Changing a minibinder against an Immunity protein 35 domain

The target is an Immunity protein 35 domain-containing protein from Acaryochloridaceae.

Target sequence: MATDTLAELVGFPGGWLVGVSLDLEWGYQCWVITPERQVHTDGEFYENNVIALSAGRFLVEHSLEVE

Starting binder: SVLEEMAERMKKKAGKKAMKKMEKYAKKFAKTLEKMMKEKGMSEKEVMELLEEFEEAPEEKFFFALNRLHARAVRKYLPPEERVKALEEFFSPD

Predicted structure:
Amino acid sequence: MATDTLAELVGFPGGWLVGVSLDLEWGYQCWVITPERQVHTDGEFYENNVIALSAGRFLVEHSLEVE
Amino acid sequence: SVLEEMAERMKKKAGKKAMKKMEKYAKKFAKTLEKMMKEKGMSEKEVMELLEEFEEAPEEKFFFALNRLHARAVRKYLPPEERVKALEEFFSPD
């Protein structure tokens, strides 16, 4: 059974959150959590938690500006 | 050339949405793919498949699709140490 462990959770302006999880088989994933509590991901696994967090931050920052 | 066509398609997609930032990151993605074709053996067919998938993405998912397709190419064609550097550069703040 693969174990997903929350490695990091970081807050951003406007009530956005970025989560980072570790899948022992595939690596680190980012999760973008909207103020409305919808959860999104780019569907990719990254080499470390710092990169995964950067991917999530990128999505939050650009989604906020696109609105 | 294929690389020039790829860059032009990416630029047109971003330009049609009238968003300066989208155009910037479409160009960064095109440069990444060009490098992979030249240095890592990425085929023209695979580039065209990525472009088709990117063109199908809805505008509100532009950056999610960009992340996914960029990371997919990076993971497939770059060794682990090169992946970290490439991803750091791509995700760098403006």
């Amino acid at each position: 059974m693969a174990t997903d462990t929350l490695a990091e959770l970081v807050g951003f302006p406007g009530g956005w959150l970025v989560g980072v999880s570790l899948d022992l088989e595939w690596g680190y994933q980012c999760w973008v959590i909207t103020p409305e509590r919808q959860v999104h991901t780019d569907g990719e696994f990254y080499e470390n938690n710092v990169i995964a967090l950067s991917a999530g931050r990128f999505l939050v920052e650009h989604s906020l500006e696109v609105e | 050339s294929v690389l020039e066509e790829m860059a032009e398609r990416m630029k047109k997609k971003a330009g049609k949405k009238a968003m300066k930032k989208m155009e910037k990151y479409a160009k960064k993605f095109a440069k990444t793919l060009e490098k992979m074709m030249k240095e890592k053996g990425m085929s023209e067919k695979e580039v065209m498949e990525l472009l088709e998938e990117f063109e199908e993405a809805p505008e509100e998912k532009f950056f999610f699709a960009l992340n996914r397709l960029h990371a997919r190419a990076v993971r497939k064609y770059l060794p682990p140490e090169e992946r970290v550097k490439a991803l750091e550069e791509f995700f760098s703040p403006d």

All structures and effects on binding described here come from calculation, not experiment.

What does Phe29Leu/Phe91Tyr do to the starting binder? It is predicted to strengthen binding, and this variant becomes the reference, the design on which further changes are made and judged. Binder Tyr91, in helix 5, keeps an aromatic ring against target Ser54, Ala55 and Phe58, though it gives up target Tyr46. Binder Leu66 now also meets target Phe58, and binder Arg72 forms a salt bridge with target Glu44. Binder position 29 has no lasting contact before or after, but an indirect contribution remains possible.

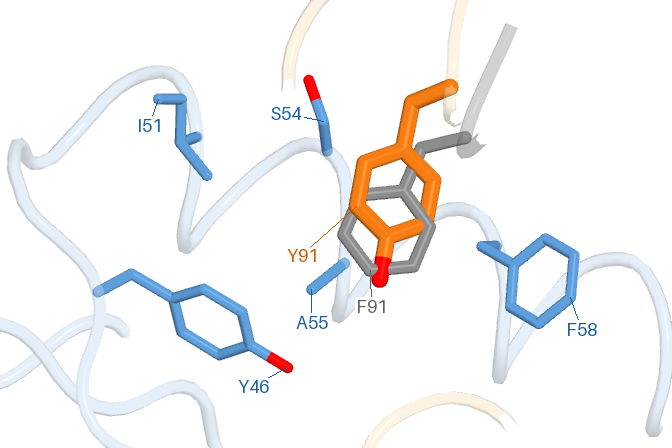
Phe91Tyr is shown with the old side chain gray, the new one orange, and target residues including Tyr46, Ser54, Ala55 and Phe58 blue. Only one of the repeated predictions is pictured each time, with dashes for its possible hydrogen bonds; the description keeps to bonds found in a majority of the models.

How does Lys21Ser/Glu59Lys fare? It is expected to help, and both changes join the reference. In binder helix 2, Lys21 lay against target His62 and paired with target Glu65. The shorter serine hydrogen-bonds to that glutamate, which binder Lys17 now also touches. Binder Lys59, in a loop, only grazes target Val66, though its positive charge may suit this acidic target.

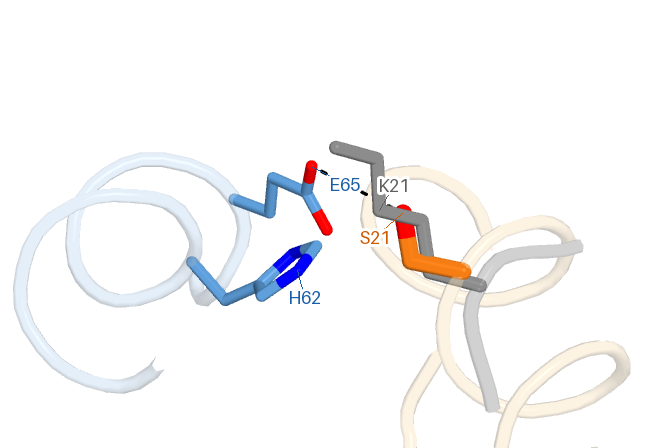
Lys21Ser is shown with target His62 and Glu65.

What follows from Phe63His/Arg75Asn? The variant is far less likely to bind, by the model, and the reference stands. In binder helix 4, Phe63 rested on target Phe58, His62 and Val66, while Arg75 formed a salt bridge with target Glu44. No reliable bound arrangement emerges, plausibly because a hydrophobic ring turns polar just as a charge pair disappears.

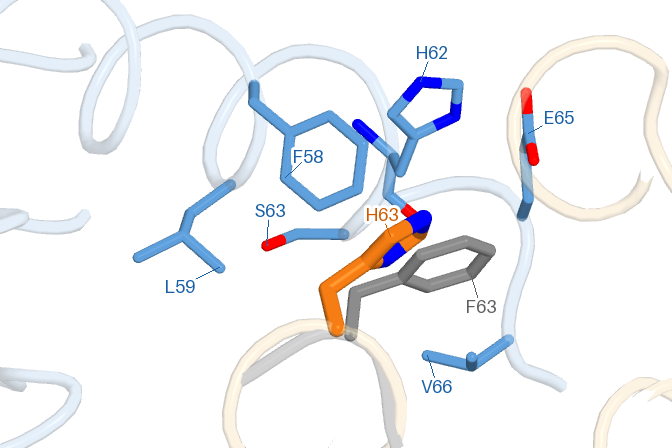
Phe63His is overlaid on the reference pose near target Phe58, His62 and Val66.

Does Lys59Arg/Tyr91Ile help or hurt? It is expected to hurt badly. Binder position 59 still only brushes target Val66, while binder Ile91 keeps target Ser54 and Phe58 but loses Ala55. Binder Asn67 also loses its packing against target Asp42 and its hydrogen bond to the target Ala55 backbone, gaining one to target Tyr46. A branched side chain may be a poor substitute for a flat ring against this target helix.

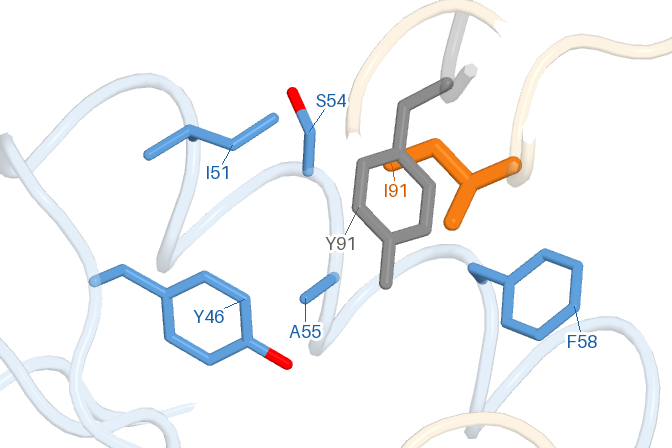
Tyr91Ile is shown with target Ser54, Ala55 and Phe58.

What about Ala18Asp/Lys59Glu/Asn67Phe? The calculation strongly disfavors it and cannot place the binder with confidence. Binder Asn67 hydrogen-bonded to target Asp42 and the backbone of target Ala55, which a phenylalanine side chain cannot do. Binder Ala18 sat against target Glu65, where aspartate could be repelled, and binder Glu59 undoes an earlier charge reversal. Any of these might contribute.

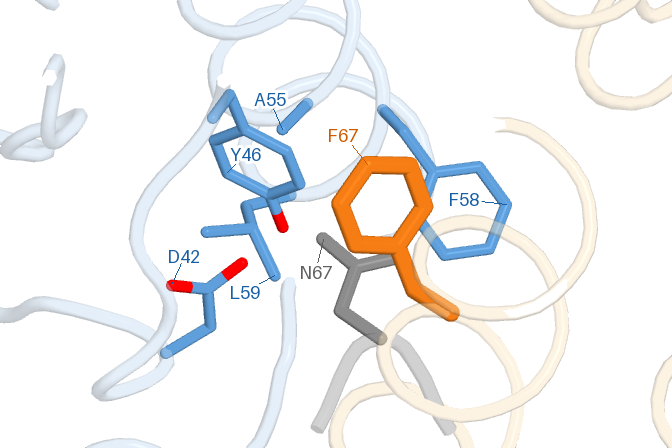
Asn67Phe is shown among target Asp42, Ala55, Phe58 and Leu59.

How does Lys17His/Phe64Trp compare with the reference? It is predicted to weaken binding. Binder Phe64, in helix 4, touched target His40, Thr41, Asp42 and Leu59. Tryptophan loses target Thr41 and reaches target Val32 and Ser63, while binder His17 keeps only a faint contact with target Glu65. The larger ring may fit less well, or its added reach may fail to offset the missing lysine.

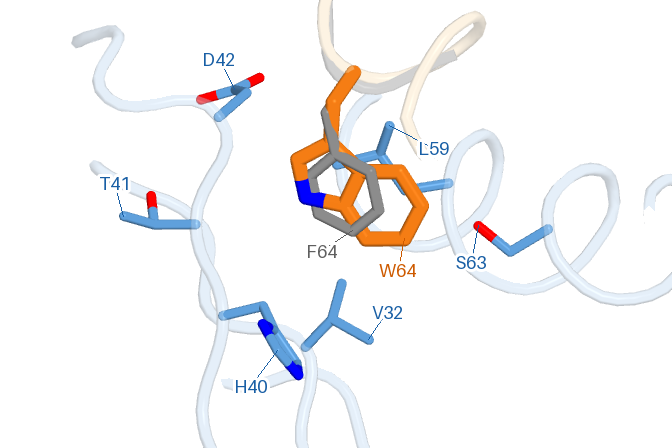
Phe64Trp is shown with target Val32, His40, Thr41, Asp42, Leu59 and Ser63.

And Lys17His/Leu87Trp? This variant is expected to be a weaker binder. Binder Trp87, in helix 5, keeps leucine's contacts with target Tyr46 and Ile51 and adds target Glu47. However, binder Glu88 leaves target Ile51, and binder His17 has no stable partner. Both variants carrying His17 fall behind, which suggests that the lysine is useful, although neither isolates it.

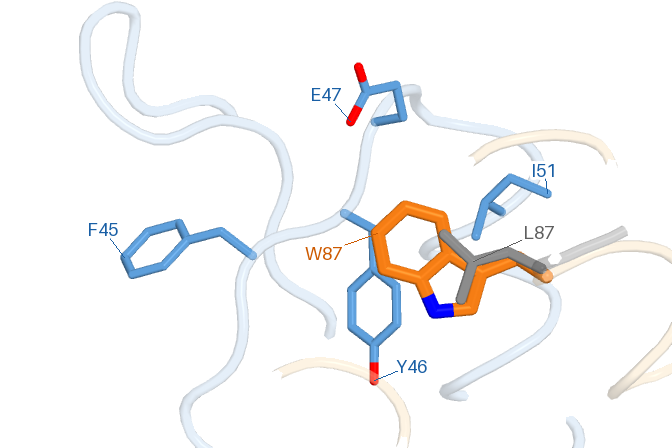
Leu87Trp is shown with target Phe45, Tyr46, Glu47 and Ile51.

What is the effect of Lys61Leu/Arg83Ser? It is disfavored by the calculation. Binder Lys61 hydrogen-bonded from its loop to target His40, and binder Arg83, in helix 5, made a salt bridge with target Glu47. Neither replacement holds a contact. New packing elsewhere, binder Arg75 on target Phe45 and binder Phe90 on target Phe58, apparently does not make up for these polar links.

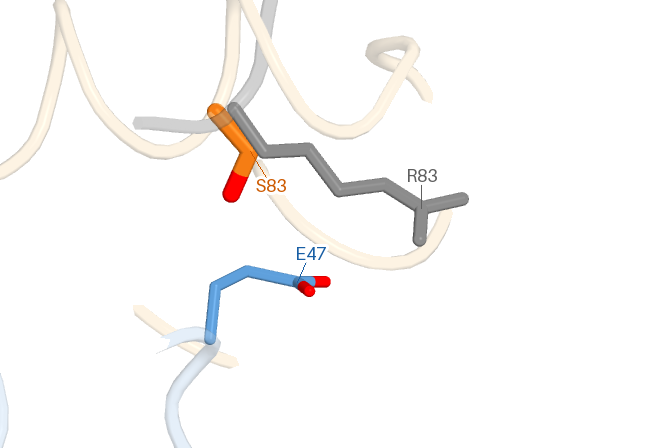
Arg83Ser is shown with target Glu47.

Where does Ser21Lys/Leu87Val lead? Binding is predicted to weaken greatly. Binder Lys21 recovers its contact with target His62 and its salt bridge with target Glu65, so a salt bridge alone is no guarantee of improvement. Binder Val87 still meets target Tyr46 and Ile51, though binder Glu88 loses the latter, and binder Arg75 gains a hydrogen bond to the target Trp26 backbone. These contacts do not explain so large a decline.

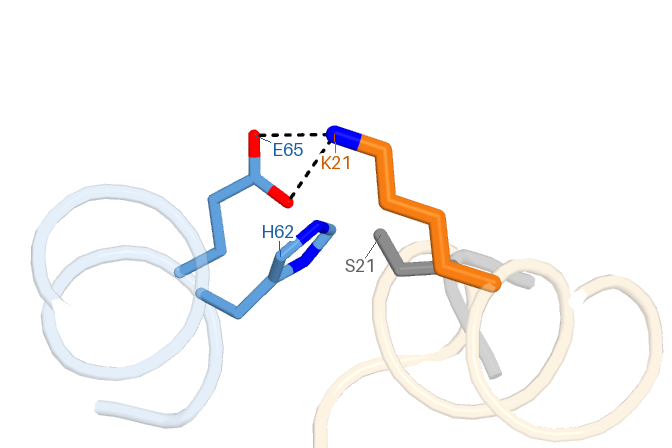
Ser21Lys is shown beside target His62 and Glu65.

What happens with Ser21Arg/Tyr91Asp? The variant is much less likely to bind, by the model, which finds no convincing complex. Aspartate at binder position 91 puts a small, charged group where a ring covered target Ser54, Ala55 and Phe58, probably a poor match for that largely nonpolar patch. Arginine may also be too long for the place binder Ser21 held beside target Glu65.

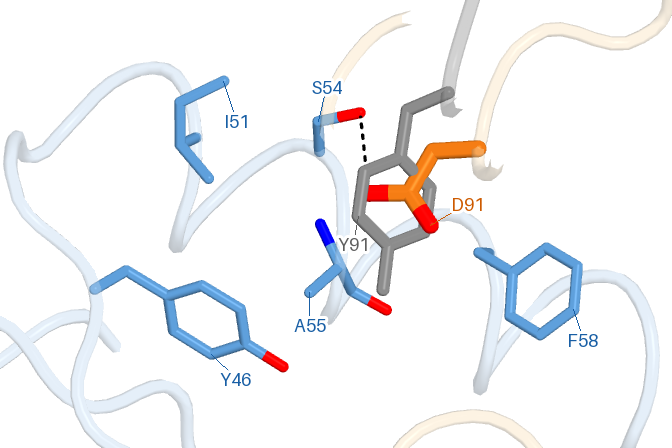
Tyr91Asp is shown with target Ser54, Ala55 and Phe58.

How does the calculation treat Glu60Lys/Phe62Ile/Leu87Asp? It favors this variant, which becomes the reference. Binder Lys60 and Ile62 only skim target Val66. Binder Asp87 stays against target Ile51 but loses target Tyr46, and binder Val84 also leaves target Ile51. Binder Arg75 gains a hydrogen bond to the target Trp26 backbone, but so it did in the disfavored Ser21Lys/Leu87Val. The contacts leave the gain unexplained, though a more positive binder loop may complement the target's acidic tail.

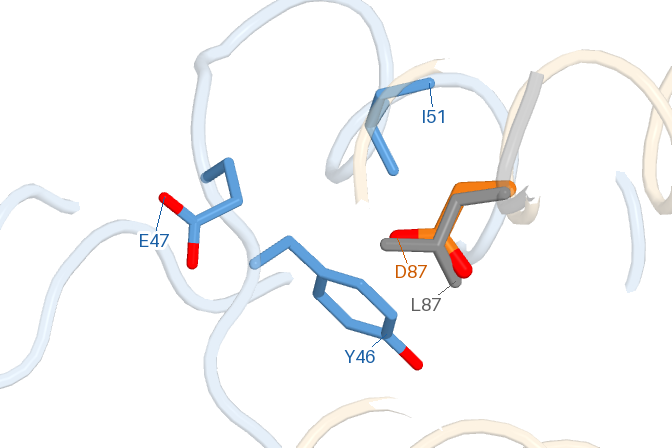
Leu87Asp is shown with target Tyr46, Glu47 and Ile51.

What does Ile62Arg/Arg72Asn do? It is expected to hurt. Both changes lie in binder helix 4, where Arg62 remains at the fringe of target Val66 and Asn72 hardly reaches target Glu44. Loss of the salt bridge between binder Arg72 and that glutamate is the likeliest explanation.

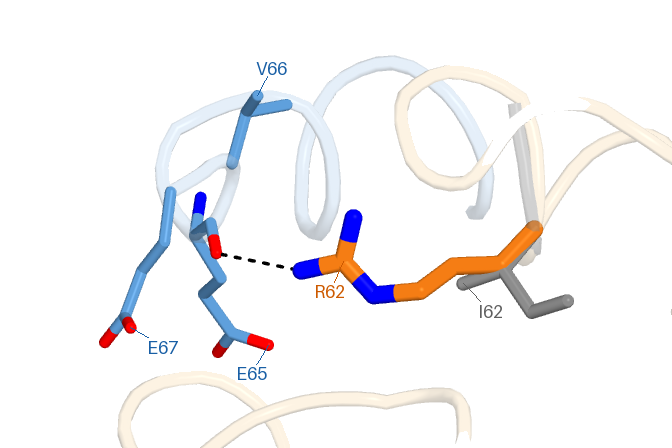
Ile62Arg is shown near target Glu65, Val66 and Glu67.

Would Ala18Tyr/Lys61Leu/Tyr91Met bind more or less well? It is expected to be a far weaker binder, with no dependable placement on the target. Tyrosine may crowd target Glu65 where binder Ala18 fitted, and binder Leu61 cannot make lysine's hydrogen bond to target His40. Binder Met91 is hydrophobic but lacks the ring that lay against target Phe58. Every nonaromatic replacement tried at that position fares very poorly, though always alongside other changes.

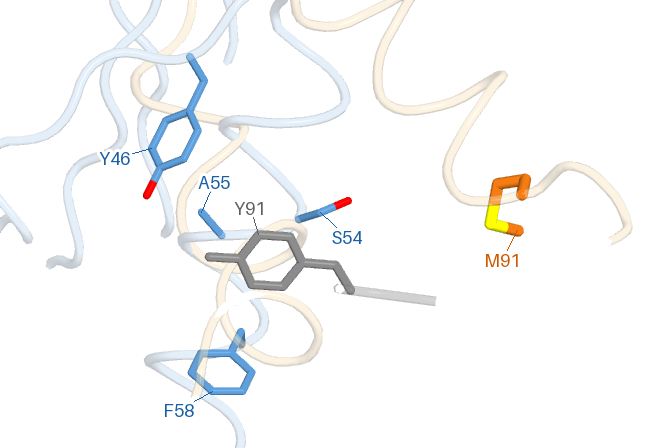
Tyr91Met is overlaid on the reference pose with target Tyr46, Ser54, Ala55 and Phe58.

What comes of Lys60Glu/Leu66Pro/Arg68Trp? It is predicted to weaken binding sharply, leaving the bound structure uncertain. Binder Leu66 touched target Phe58, and binder Arg68 lay against target Glu44. Proline probably distorts helix 4, which carries much of the binder's interface, while the other changes remove positive charge facing an acidic surface.

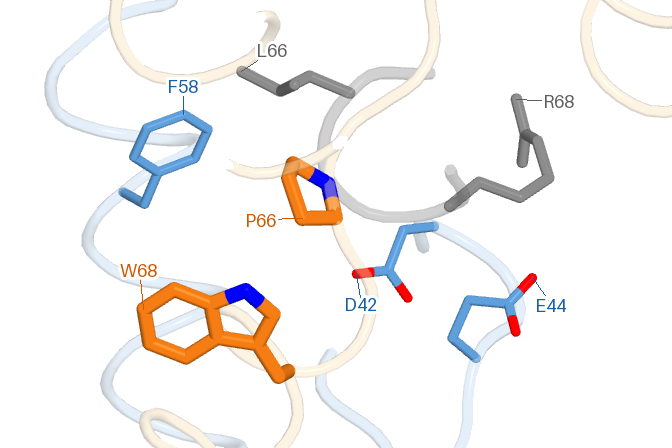
Arg68Trp and Leu66Pro are overlaid on the reference pose with target Asp42, Glu44 and Phe58.

How about Ser21Arg/Phe63Val? The calculation heavily disfavors it and yields no trustworthy complex. In the current reference, binder Ser21 hydrogen-bonds to target His62 and Glu65, and binder Phe63 spans target Phe58, His62 and Val66. Valine is probably too small to replace the ring, and arginine may disrupt the close polar fit beside it.

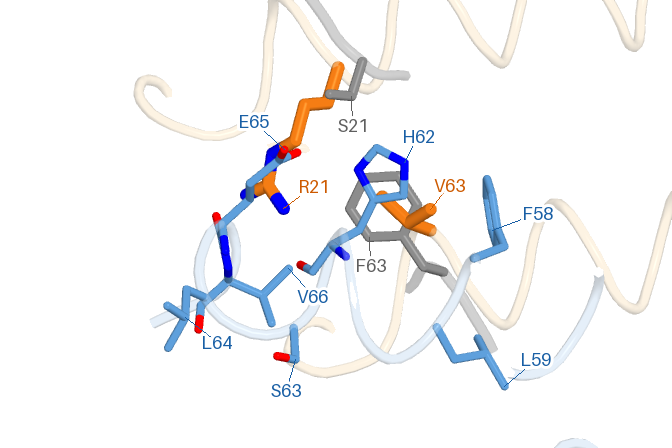
Phe63Val and Ser21Arg are overlaid on the reference pose near target Phe58, His62, Glu65 and Val66.

Does Arg72Pro/Val84Ala raise or lower the chance of binding? By the model it lowers it greatly, and no clear binding mode is found. Proline removes the salt bridge from binder Arg72 to target Glu44 and may break helix 4. Alanine shortens binder Val84, which rested against target Glu47. The milder decline of the variant with asparagine at binder position 72 is consistent with backbone damage here, though the accompanying changes differ.

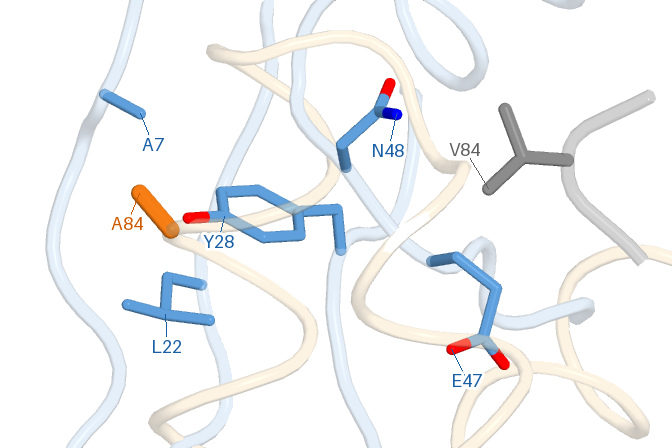
Val84Ala is overlaid on the reference pose with target residues including Tyr28, Glu47 and Asn48.

The best design overall carries Lys21Ser/Phe29Leu/Glu59Lys/Glu60Lys/Phe62Ile/Leu87Asp/Phe91Tyr and is expected to be a far stronger binder than the starting design.

Its sequence is: SVLEEMAERMKKKAGKKAMKSMEKYAKKLAKTLEKMMKEKGMSEKEVMELLEEFEEAPKKKIFFALNRLHARAVRKYLPPEERVKADEEFYSPD

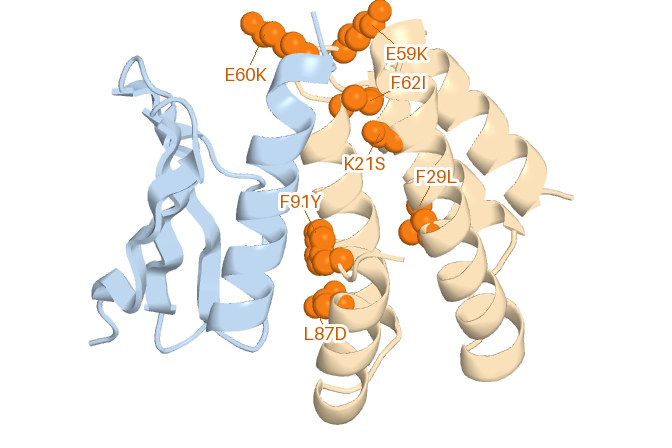
The final complex is shown with the target pale blue, the binder pale orange, and side chains that differ from the start as orange spheres.

Against this target, the predictions favor aromatic side chains at binder positions 63 and 91, gathered around target Phe58 with binder Tyr25 and Leu66. Nearby they favor binder Phe64 against target His40 and Leu59, and binder Asn67 hydrogen-bonding to target Asp42 and the Ala55 backbone.

Around that core, the favored design is mostly basic: binder Arg68 and Arg72 face target Glu44, binder Arg83 pairs with target Glu47, binder Lys61 reaches target His40, and binder Arg75 bonds to the target backbone. Beside target Glu65, it has binder Lys17 with the small Ala18 and Ser21. Binder position 87 need not be hydrophobic.

The predictions argue against proline in binder helix 4, nonaromatic residues at 91, smaller or more polar ones at 63, bulk at 18 or 21, and loss of the polar links around the core. Because every variant combines changes, these preferences for individual positions remain inferences.